# Mutating a minibinder against a DUF1904 domain-containing protein

The target was a DUF1904 domain-containing protein from unclassified Catenovulum.

Target sequence: MPHLRLYAVSEAVAETLSETLLPELAQLTQSPLEDYNIQLIQSQFYQAGQKSQGNPQVEVLWFERALHIQNKCAKAITNALLPYYENTDIQVAFTVIGHKQYYINGEHF

Starting binder sequence: SRLDRILEMLSGYKFEFLLFARRALDAGASDPREIVRAYIEMVREDVEDPDEDEEEELAEIEENRDDLAELLEQYREHRDIFDEALDKYAQ

A model of the two together, with the target as the first chain:
């Protein structure tokens, strides 16, 4: 952990971000790069009764950090997506998980 | 457990502070009040144009400088278990 879930983002962009954005986030948070991962979530969006492309969305699952660090991460994620999705609303949400709610191989942190 | 109690405490800026303090101690710093002051200065420089919520976080950190200095003394006295907690929380 942290886990980055990407919606409405192409596979090519997700691959690029795994090489560029994840190292930046690891640096910003002073966390090991090997603990960061991207999950590309294939999904279909609907709006006003029709299929839509949706806007890029990133959900970050992590342990709570200071607000100023979280803001830097949100900006870094947004800036990394902006060149590929210039006329969209890029959405970033943080989901805080407690250490007793995160398990690896059956044991919580 | 003692590890669990430390992990429960680490949310937010206390975690960031102890990461900073670890680097400062490893670089040879020793005065808790100077380390806290340096941390606050670093945060202020990192947040060049703070929004209202960032201002509130900065004000809270400033208001709690004595608590942070005390936390640093506890960290120095119990370095091994705190470092274990920091490493787990950073994952």
């Amino acid at each position: 952990m942290p886990h980055l879930r990407l919606y409405a983002v192409s596979e090519a962009v997700a691959e690029t971000l795994s090489e560029t954005l994840l190292p930046e986030l690891a640096q910003l948070t002073q966390s090991p790069l090997e603990d960061y991962n991207i999950q590309l979530i294939q999904s279909q969006f609907y709006q006003a009764g029709q299929k839509s492309q949706g806007n890029p969305q990133v959900e970050v699952l992590w342990f709570e950090r200071a607000l100023h660090i979280q803001n830097k991460c949100a900006k870094a994620i947004t800036n990394a997506l902006l060149p590929y999705y210039e006329n969209t609303d890029i959405q970033v949400a943080f989901t805080v998980i407690g250490h007793k709610q995160y398990y690896i191989n059956g044991e919580h942190f | 457990s003692r590890l669990d109690r430390i992990l429960e405490m680490l949310s937010g800026y206390k975690f960031e502070f102890l990461l900073f303090a670890r680097r400062a101690l490893d670089a040879g710093a020793s005065d808790p009040r100077e380390i806290v002051r340096a941390y606050i200065e670093m945060v202020r420089e990192d947040v060049e144009d703070p929004d209202e919520d960032e201002e509130e976080e900065l004000a809270e950190i400033e208001e709690n400088r004595d608590d942070l200095a005390e936390l640093l003394e506890q960290y120095r006295e119990h370095r091994d278990i705190f470092d274990e907690a920091l490493d787990k929380y950073a994952q």

All structures and outcomes described here were predicted, and none was measured.

## D4N, E16T, E54D and Y89R

Binder D4 lay against target K100, and E54 hydrogen-bonded to target N71. Binder E16 formed a salt bridge with target R65 and touched A66 and I69, while Y89 rested on target F63 and E64. The net result was far poorer predicted binding. No reliable complex emerged, so the loss could not be traced to one mutation.

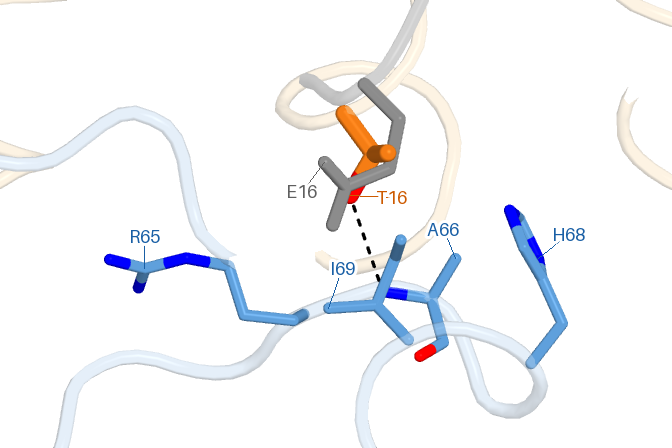
E16T with target R65, A66, H68 and I69, the old side chain in gray, the new one in orange and target residues in blue. The close-ups each come from a single predicted structure, whose polar contacts are dashed; the discussion ignores those that don't recur across predictions.

## E8D, P50E and E56A

Binder E8, in helix 1, touched target H99 and paired with K100; P50 and E56 had no lasting contacts. Calculations indicated that the mutations were roughly neutral toward complex formation, and they were not kept. The shorter D8 hydrogen-bonded to target H99 instead, and binder E48 gained a salt bridge with target K75, perhaps offsetting the one lost.

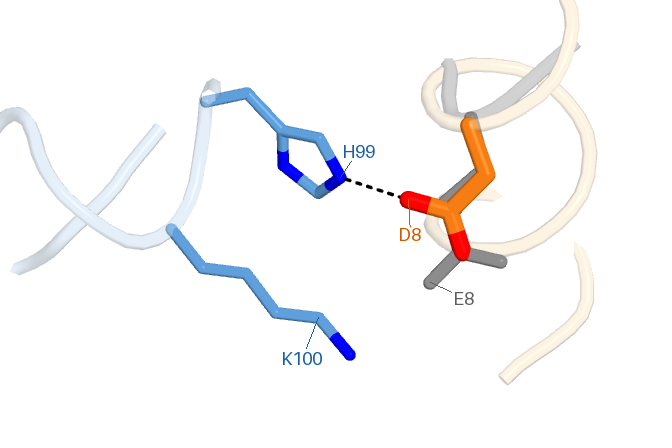
E8D with target H99 and K100.

## A29I, Y39F, D46L and V47I

Binder D46 formed a salt bridge with target K72. V47 leaned on target H68, which Y39 only grazed, and A29 had no steady partner. Introduced into the template, the mutations produced little net change in predicted binding and were set aside. I47 still met target H68, while L46 lay against target K72 and bonded to it through its own backbone, possibly compensating for the missing charge.

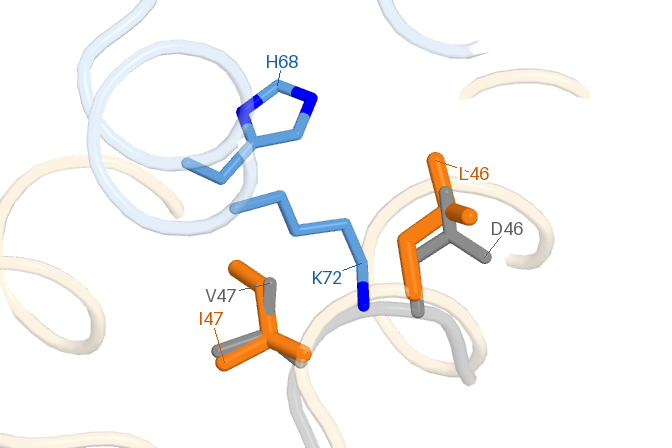
D46L and V47I with target H68 and K72.

## L7Y, V43G and D53L

Binder L7 rested on target H99 and V43 on target H68, while D53 brushed target L67. The variant was predicted to underperform the template severely. Y7 still reached target H99 and L53 settled against target L67, but G43 touched nothing steadily, and binder D4, E8 and S11 lost contacts. Tyrosine's bulk may have displaced helix 1, and glycine may have loosened helix 3.

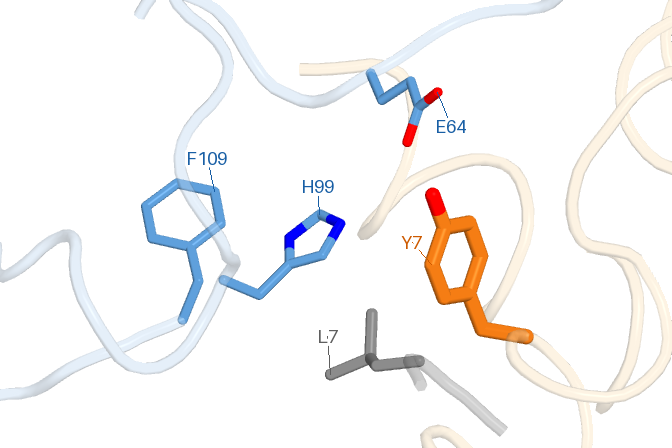
L7Y with target E64, H99 and F109.

## V43H, E54N, A90L and Q91L

Binder V43 and E54 engaged target H68 and N71, respectively. At the binder's C-terminus, the A90 backbone bonded to target S31, and Q91 lay against target D35 and F109. Predicted binding deteriorated sharply, and the template stood. With no dependable arrangement of the two proteins, the cause remained unresolved.

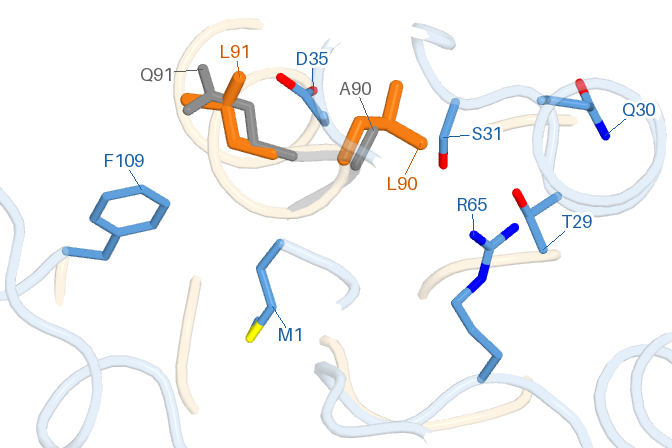
Q91L and A90L with target M1, T29, Q30, S31, D35, R65 and F109.

## G12F, E16K, L19Q and A90E

Binder G12 skimmed the target's E64–A66 loop, where E16 paired with R65. Binder L19 touched target Q30, and A90 bonded to target S31. Calculations placed the variant far below the template, without a credible binding mode. Lysine might have been repelled by target R65, and phenylalanine might have crowded the loop.

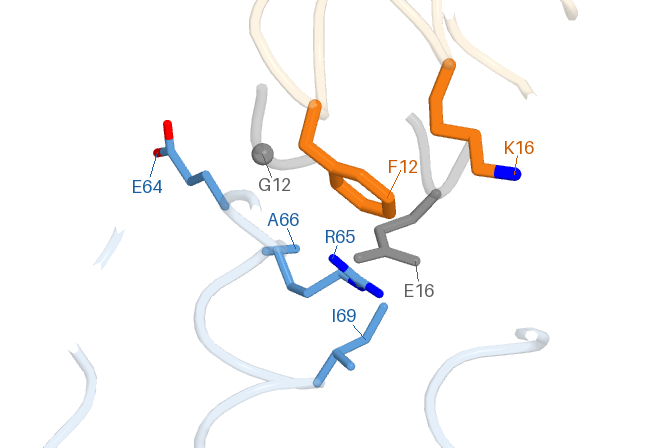
G12F and E16K with target E64, R65, A66 and I69.

## L7D, F15W and L19M

Binder L7, F15 and L19 provided nonpolar contacts with target H99, R65 and Q30, respectively. Overall, predicted binding was much poorer. D7 added a hydrogen bond to target H99 and W15 stayed on target R65, but M19 scarcely reached target Q30. Binder E8 and S11 lost their contacts, suggesting that helix 1 sat less well.

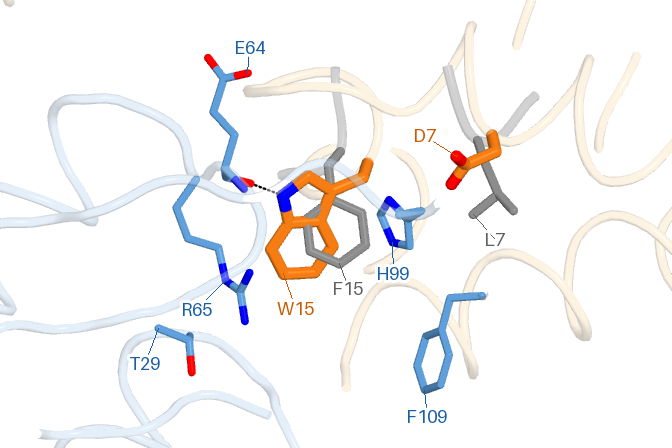
L7D and F15W with target T29, E64, R65, H99 and F109.

## D4I, G12R, E54Y and Y89G

Binder D4 touched target K100, G12 lay near target E64–A66, E54 bonded to target N71, and Y89 covered target F63 and E64. Calculations indicated that the mutations strongly disfavored complex formation. No trustworthy structure resulted, though removing the whole Y89 side chain was one plausible cause.

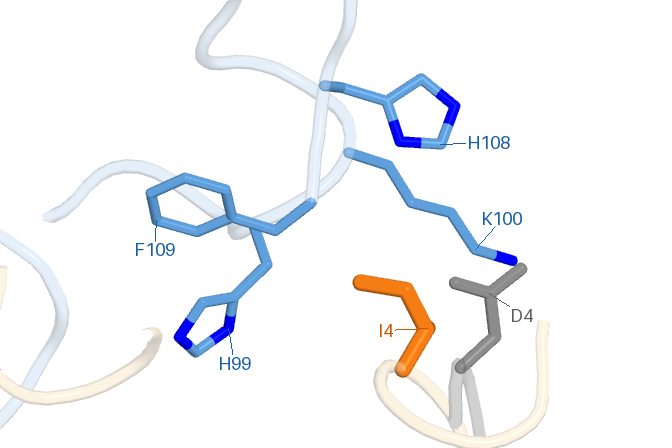
D4I with target H99, K100, H108 and F109.

## F15V, E16I, D51E and Q91D

Binder F15 and E16, in helix 2, both engaged target R65. D51 grazed target N71, and Q91 touched target D35 and F109. In the template, these mutations produced a large predicted loss in binding. The complex could not be modelled reliably, but losing both the aromatic ring and the carboxylate beside target R65 may have contributed.

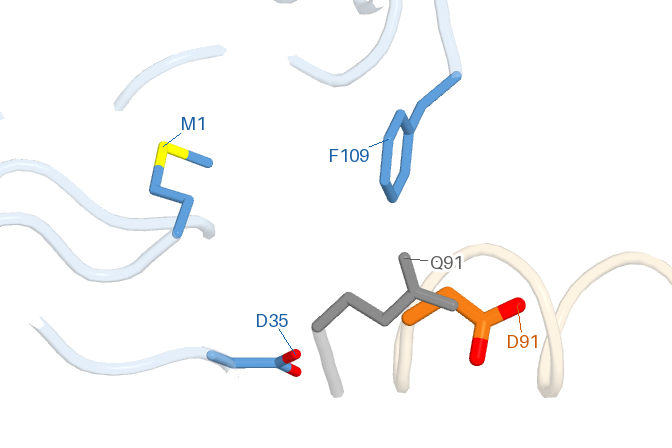
Q91D with target M1, D35 and F109.

## E54N, K88L and Y89W

Binder E54 bonded to target N71, and K88 lay on target F109. Y89 touched target F63 and E64 and hydrogen-bonded to the E64 backbone. The variant fell well short of the template in predicted binding. N54 and L88 kept their partners, and W89 kept the hydrogen bond but lay against target H99 instead. Binder E8, S11 and V47 lost contacts, so the larger ring may have shifted the interface.

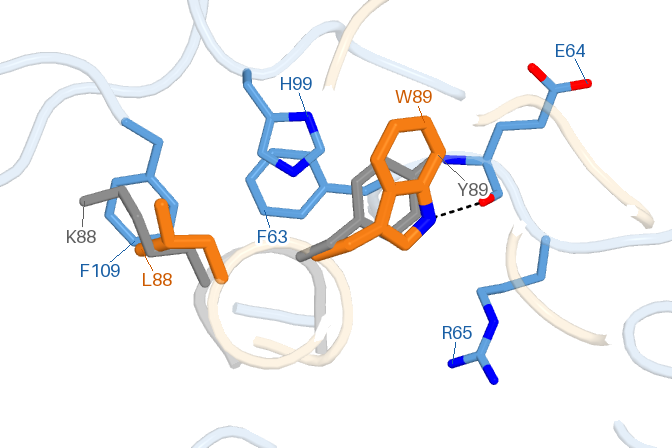
Y89W and K88L with target F63, E64, R65, H99 and F109.

## A38G, D51S, E60D and R76A

Of these binder residues, only the loop residue D51 reached the target, lightly touching N71. Predicted binding improved, and the variant became the template. S51 remained marginal, while binder D53 now settled against target L67. The contacts did little to explain the gain, which may have reflected a small adjustment of helix 4.

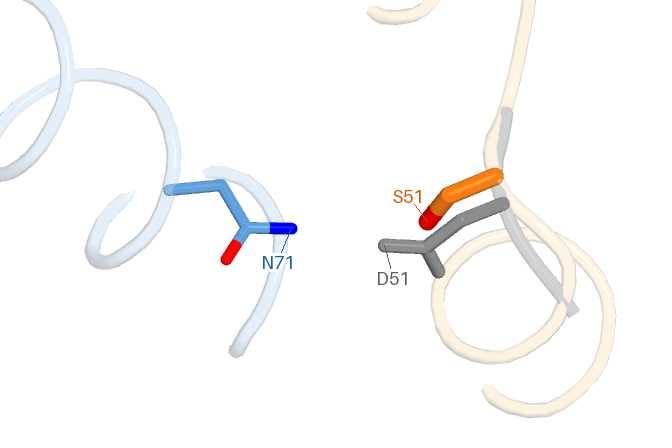
D51S with target N71.

## D4H, E16R and L19H

Binder D4 touched target K100, E16 paired with target R65, and L19 rested on target Q30. Predictions put the variant far beneath the new template and gave no reliable complex. As with E16K, a positive charge near target R65 may have been unfavorable, although neither charge reversal was tested alone.

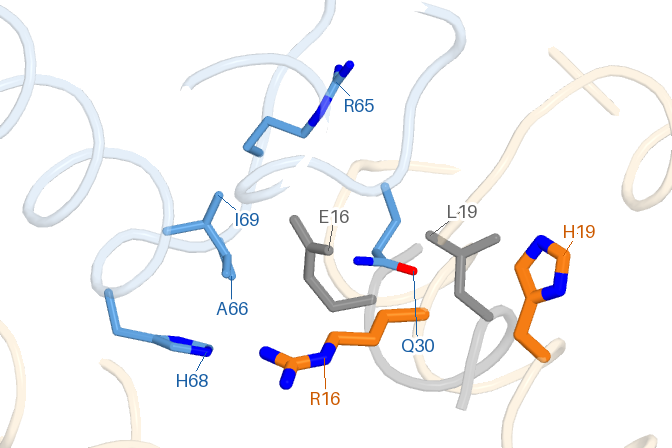
E16R and L19H with target Q30, R65, A66, H68 and I69.

## Y13F, Y39R, E57V and Y89F

Binder Y13 and Y39 grazed target A66 and H68, respectively, and Y89 bonded to the target E64 backbone. Binder E57 touched target A66 and L67 and hydrogen-bonded to the backbone of L67 and H68. The outcome was much weaker predicted binding, with no dependable structure. Neither valine nor phenylalanine has a hydrogen-bonding side chain, which may have mattered at binder positions 57 and 89.

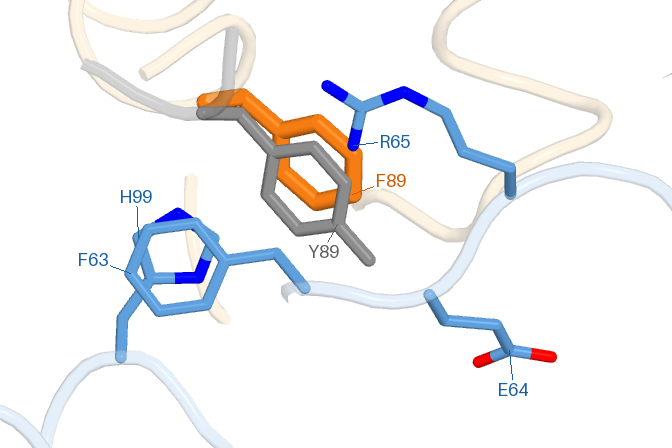
Y89F with target F63, E64, R65 and H99.

## E8N, G12N, E16W and D46E

Binder E8, E16 and D46 formed salt bridges with target K100, R65 and K72, respectively, and G12 now shared a backbone hydrogen bond with target E64. Calculations indicated that complex formation was heavily disfavored. N8 bonded to target H99, N12 to A66, and E46 to H68 and K72, but the salt bridges were gone. W16 lay against target T29, Q30 and I69, apparently a poor substitute for glutamate's polar contacts.

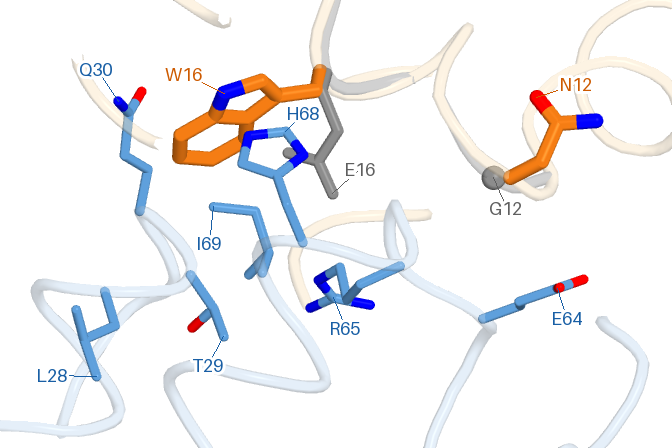
E16W and G12N with target L28, T29, Q30, E64, R65, H68 and I69.

## Y13N, F15L and E16F

Binder Y13 brushed target A66, F15 lay on target R65, and E16 bonded to both. Added to the template, the mutations caused a steep drop in predicted binding. N13 remained peripheral, L15 kept target R65, and F16 met target Q30, H68 and I69. As with E16W, binder E57 lost target A66, suggesting that an aromatic ring here disturbed neighboring contacts.

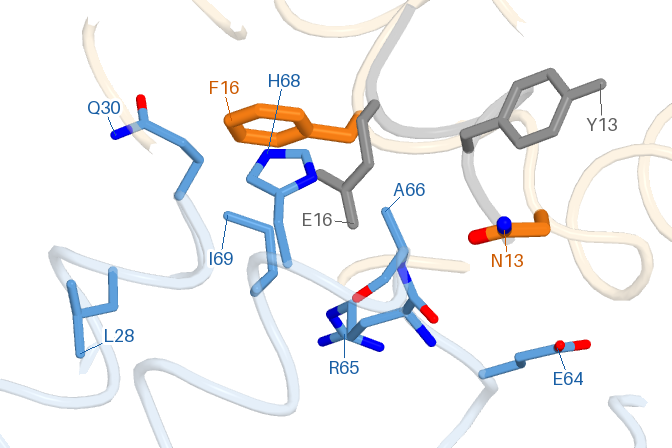
E16F and Y13N with target L28, Q30, E64, R65, A66, H68 and I69.

## E8D, S11G and L19M

Binder E8 engaged target H99 and K100, S11 touched target E64, and L19 rested on target Q30. The variant was predicted to outperform the template and replaced it. D8 hydrogen-bonded to target H99, M19 kept target Q30, and G11 only skimmed target E64. The binder G12 backbone now bonded to target A66, while E16 exchanged target R65 and A66 for a hydrogen bond to H68. Glycine may have let the loop reseat, but no mutation could be credited alone.

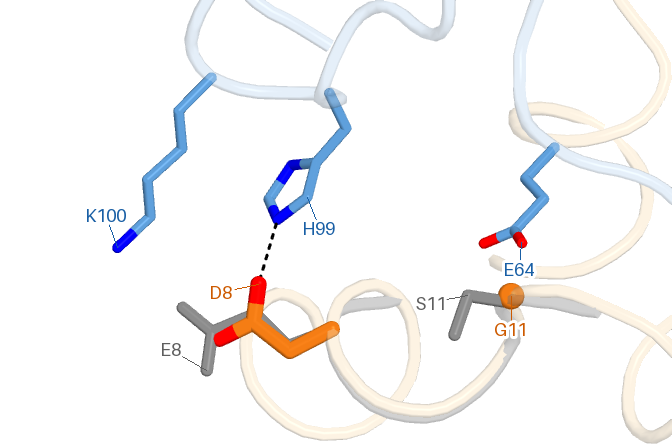
E8D and S11G with target E64, H99 and K100.

## D4E, L7A, E16N and E54M

Binder D4 touched target H99 and K100, and L7 also met H99. E16 bonded to target H68, while E54 touched that histidine and bonded to N71. Predicted binding worsened greatly against the template. E4 made only glancing contacts, A7 touched target H99 and F109, N16 turned to target A66, and M54 lay on target L67 and N71. Losing hydrogen bonds to target H68 and N71, and the one from binder G12, probably contributed.

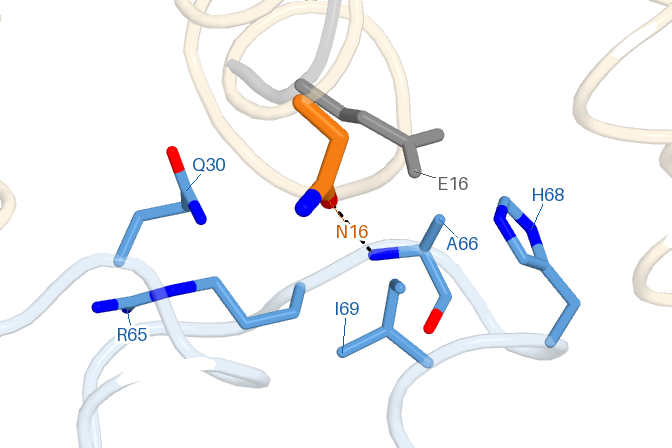
E16N with target Q30, R65, A66, H68 and I69.

## G12D, R23T, V47R and E57F

Binder G12 bonded to target A66 and R23 to target Q30. V47 touched target H68, and E57 held the target L67–H68 backbone. The variant was predicted to lie far below the template, with no convincing complex. Phenylalanine could not have reproduced the E57 hydrogen bonds, although the other mutations may also have contributed.

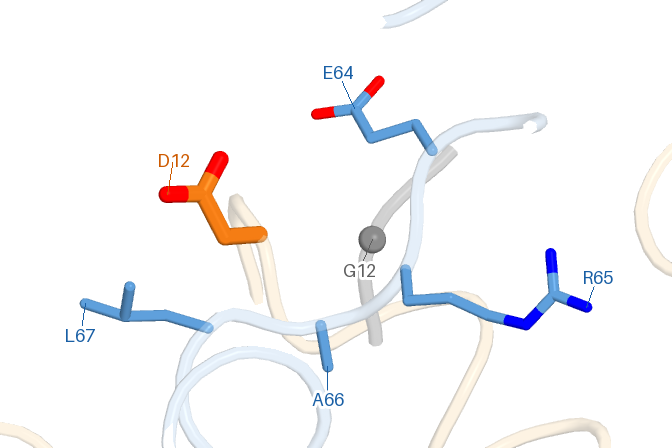
G12D with target E64, R65, A66 and L67.

## D8S, F15M, E57L and Q91R

Binder D8 bonded to target H99, F15 lay on target R65, E57 held the target L67–H68 backbone, and Q91 touched target D35 and F109. On balance, predicted binding was far poorer. R91 gained a salt bridge with target D35 and a backbone bond with M1. However, S8 and M15 had no lasting contacts, and L57 merely rested on target H68. These losses apparently outweighed the C-terminal gains.

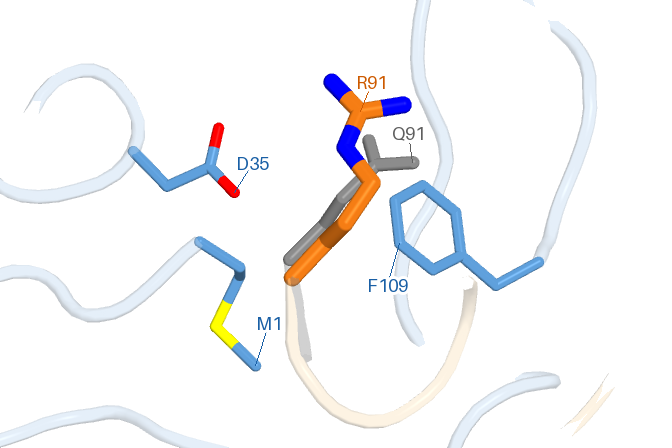
Q91R with target M1, D35 and F109.

## The final design and the target's preferences

The best design combined A38G, D51S, E60D and R76A with E8D, S11G and L19M. It was predicted to bind better than the starting design, through a confidently modelled interface.

Final binder sequence: SRLDRILDMLGGYKFEFLMFARRALDAGASDPREIVRGYIEMVREDVEDPSEDEEEELADIEENRDDLAELLEQYAEHRDIFDEALDKYAQ

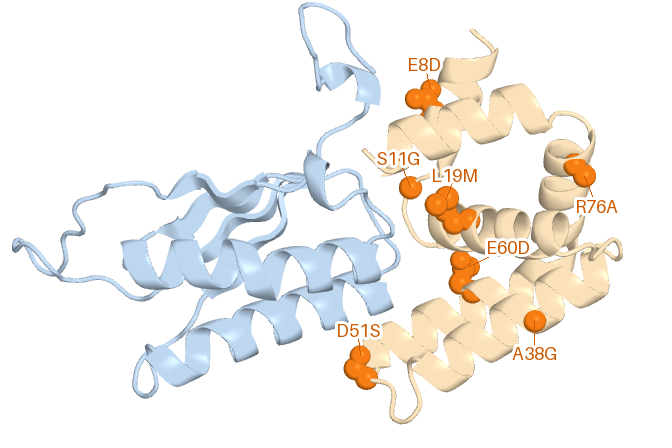
The final complex, with the target in pale blue, the binder in pale orange and side chains differing from the start as orange spheres.

Because mutations always came in groups, preferences at single positions remained inferences. The predictions favored polar partners for the target's F63–N71 stretch: glutamates at binder positions 16, 54 and 57, serving H68, N71 and the L67–H68 backbone, and tyrosine at 89 against F63 and E64. Every variant that replaced one of these fared much worse. They also favored glycine at binder position 12, and nonpolar L7, F15 and V43 against target H99, R65 and H68, respectively.

The predictions tolerated aspartate or glutamate at binder position 8, leucine or methionine at 19, and L46 together with I47. Individual salt bridges appeared dispensable, since the final design lacked the original ones to target R65 and K100. The predictions argued against positive or aromatic residues at binder position 16, larger residues at 12, and nonpolar residues at 57 that give up the hydrogen bonds to the target backbone.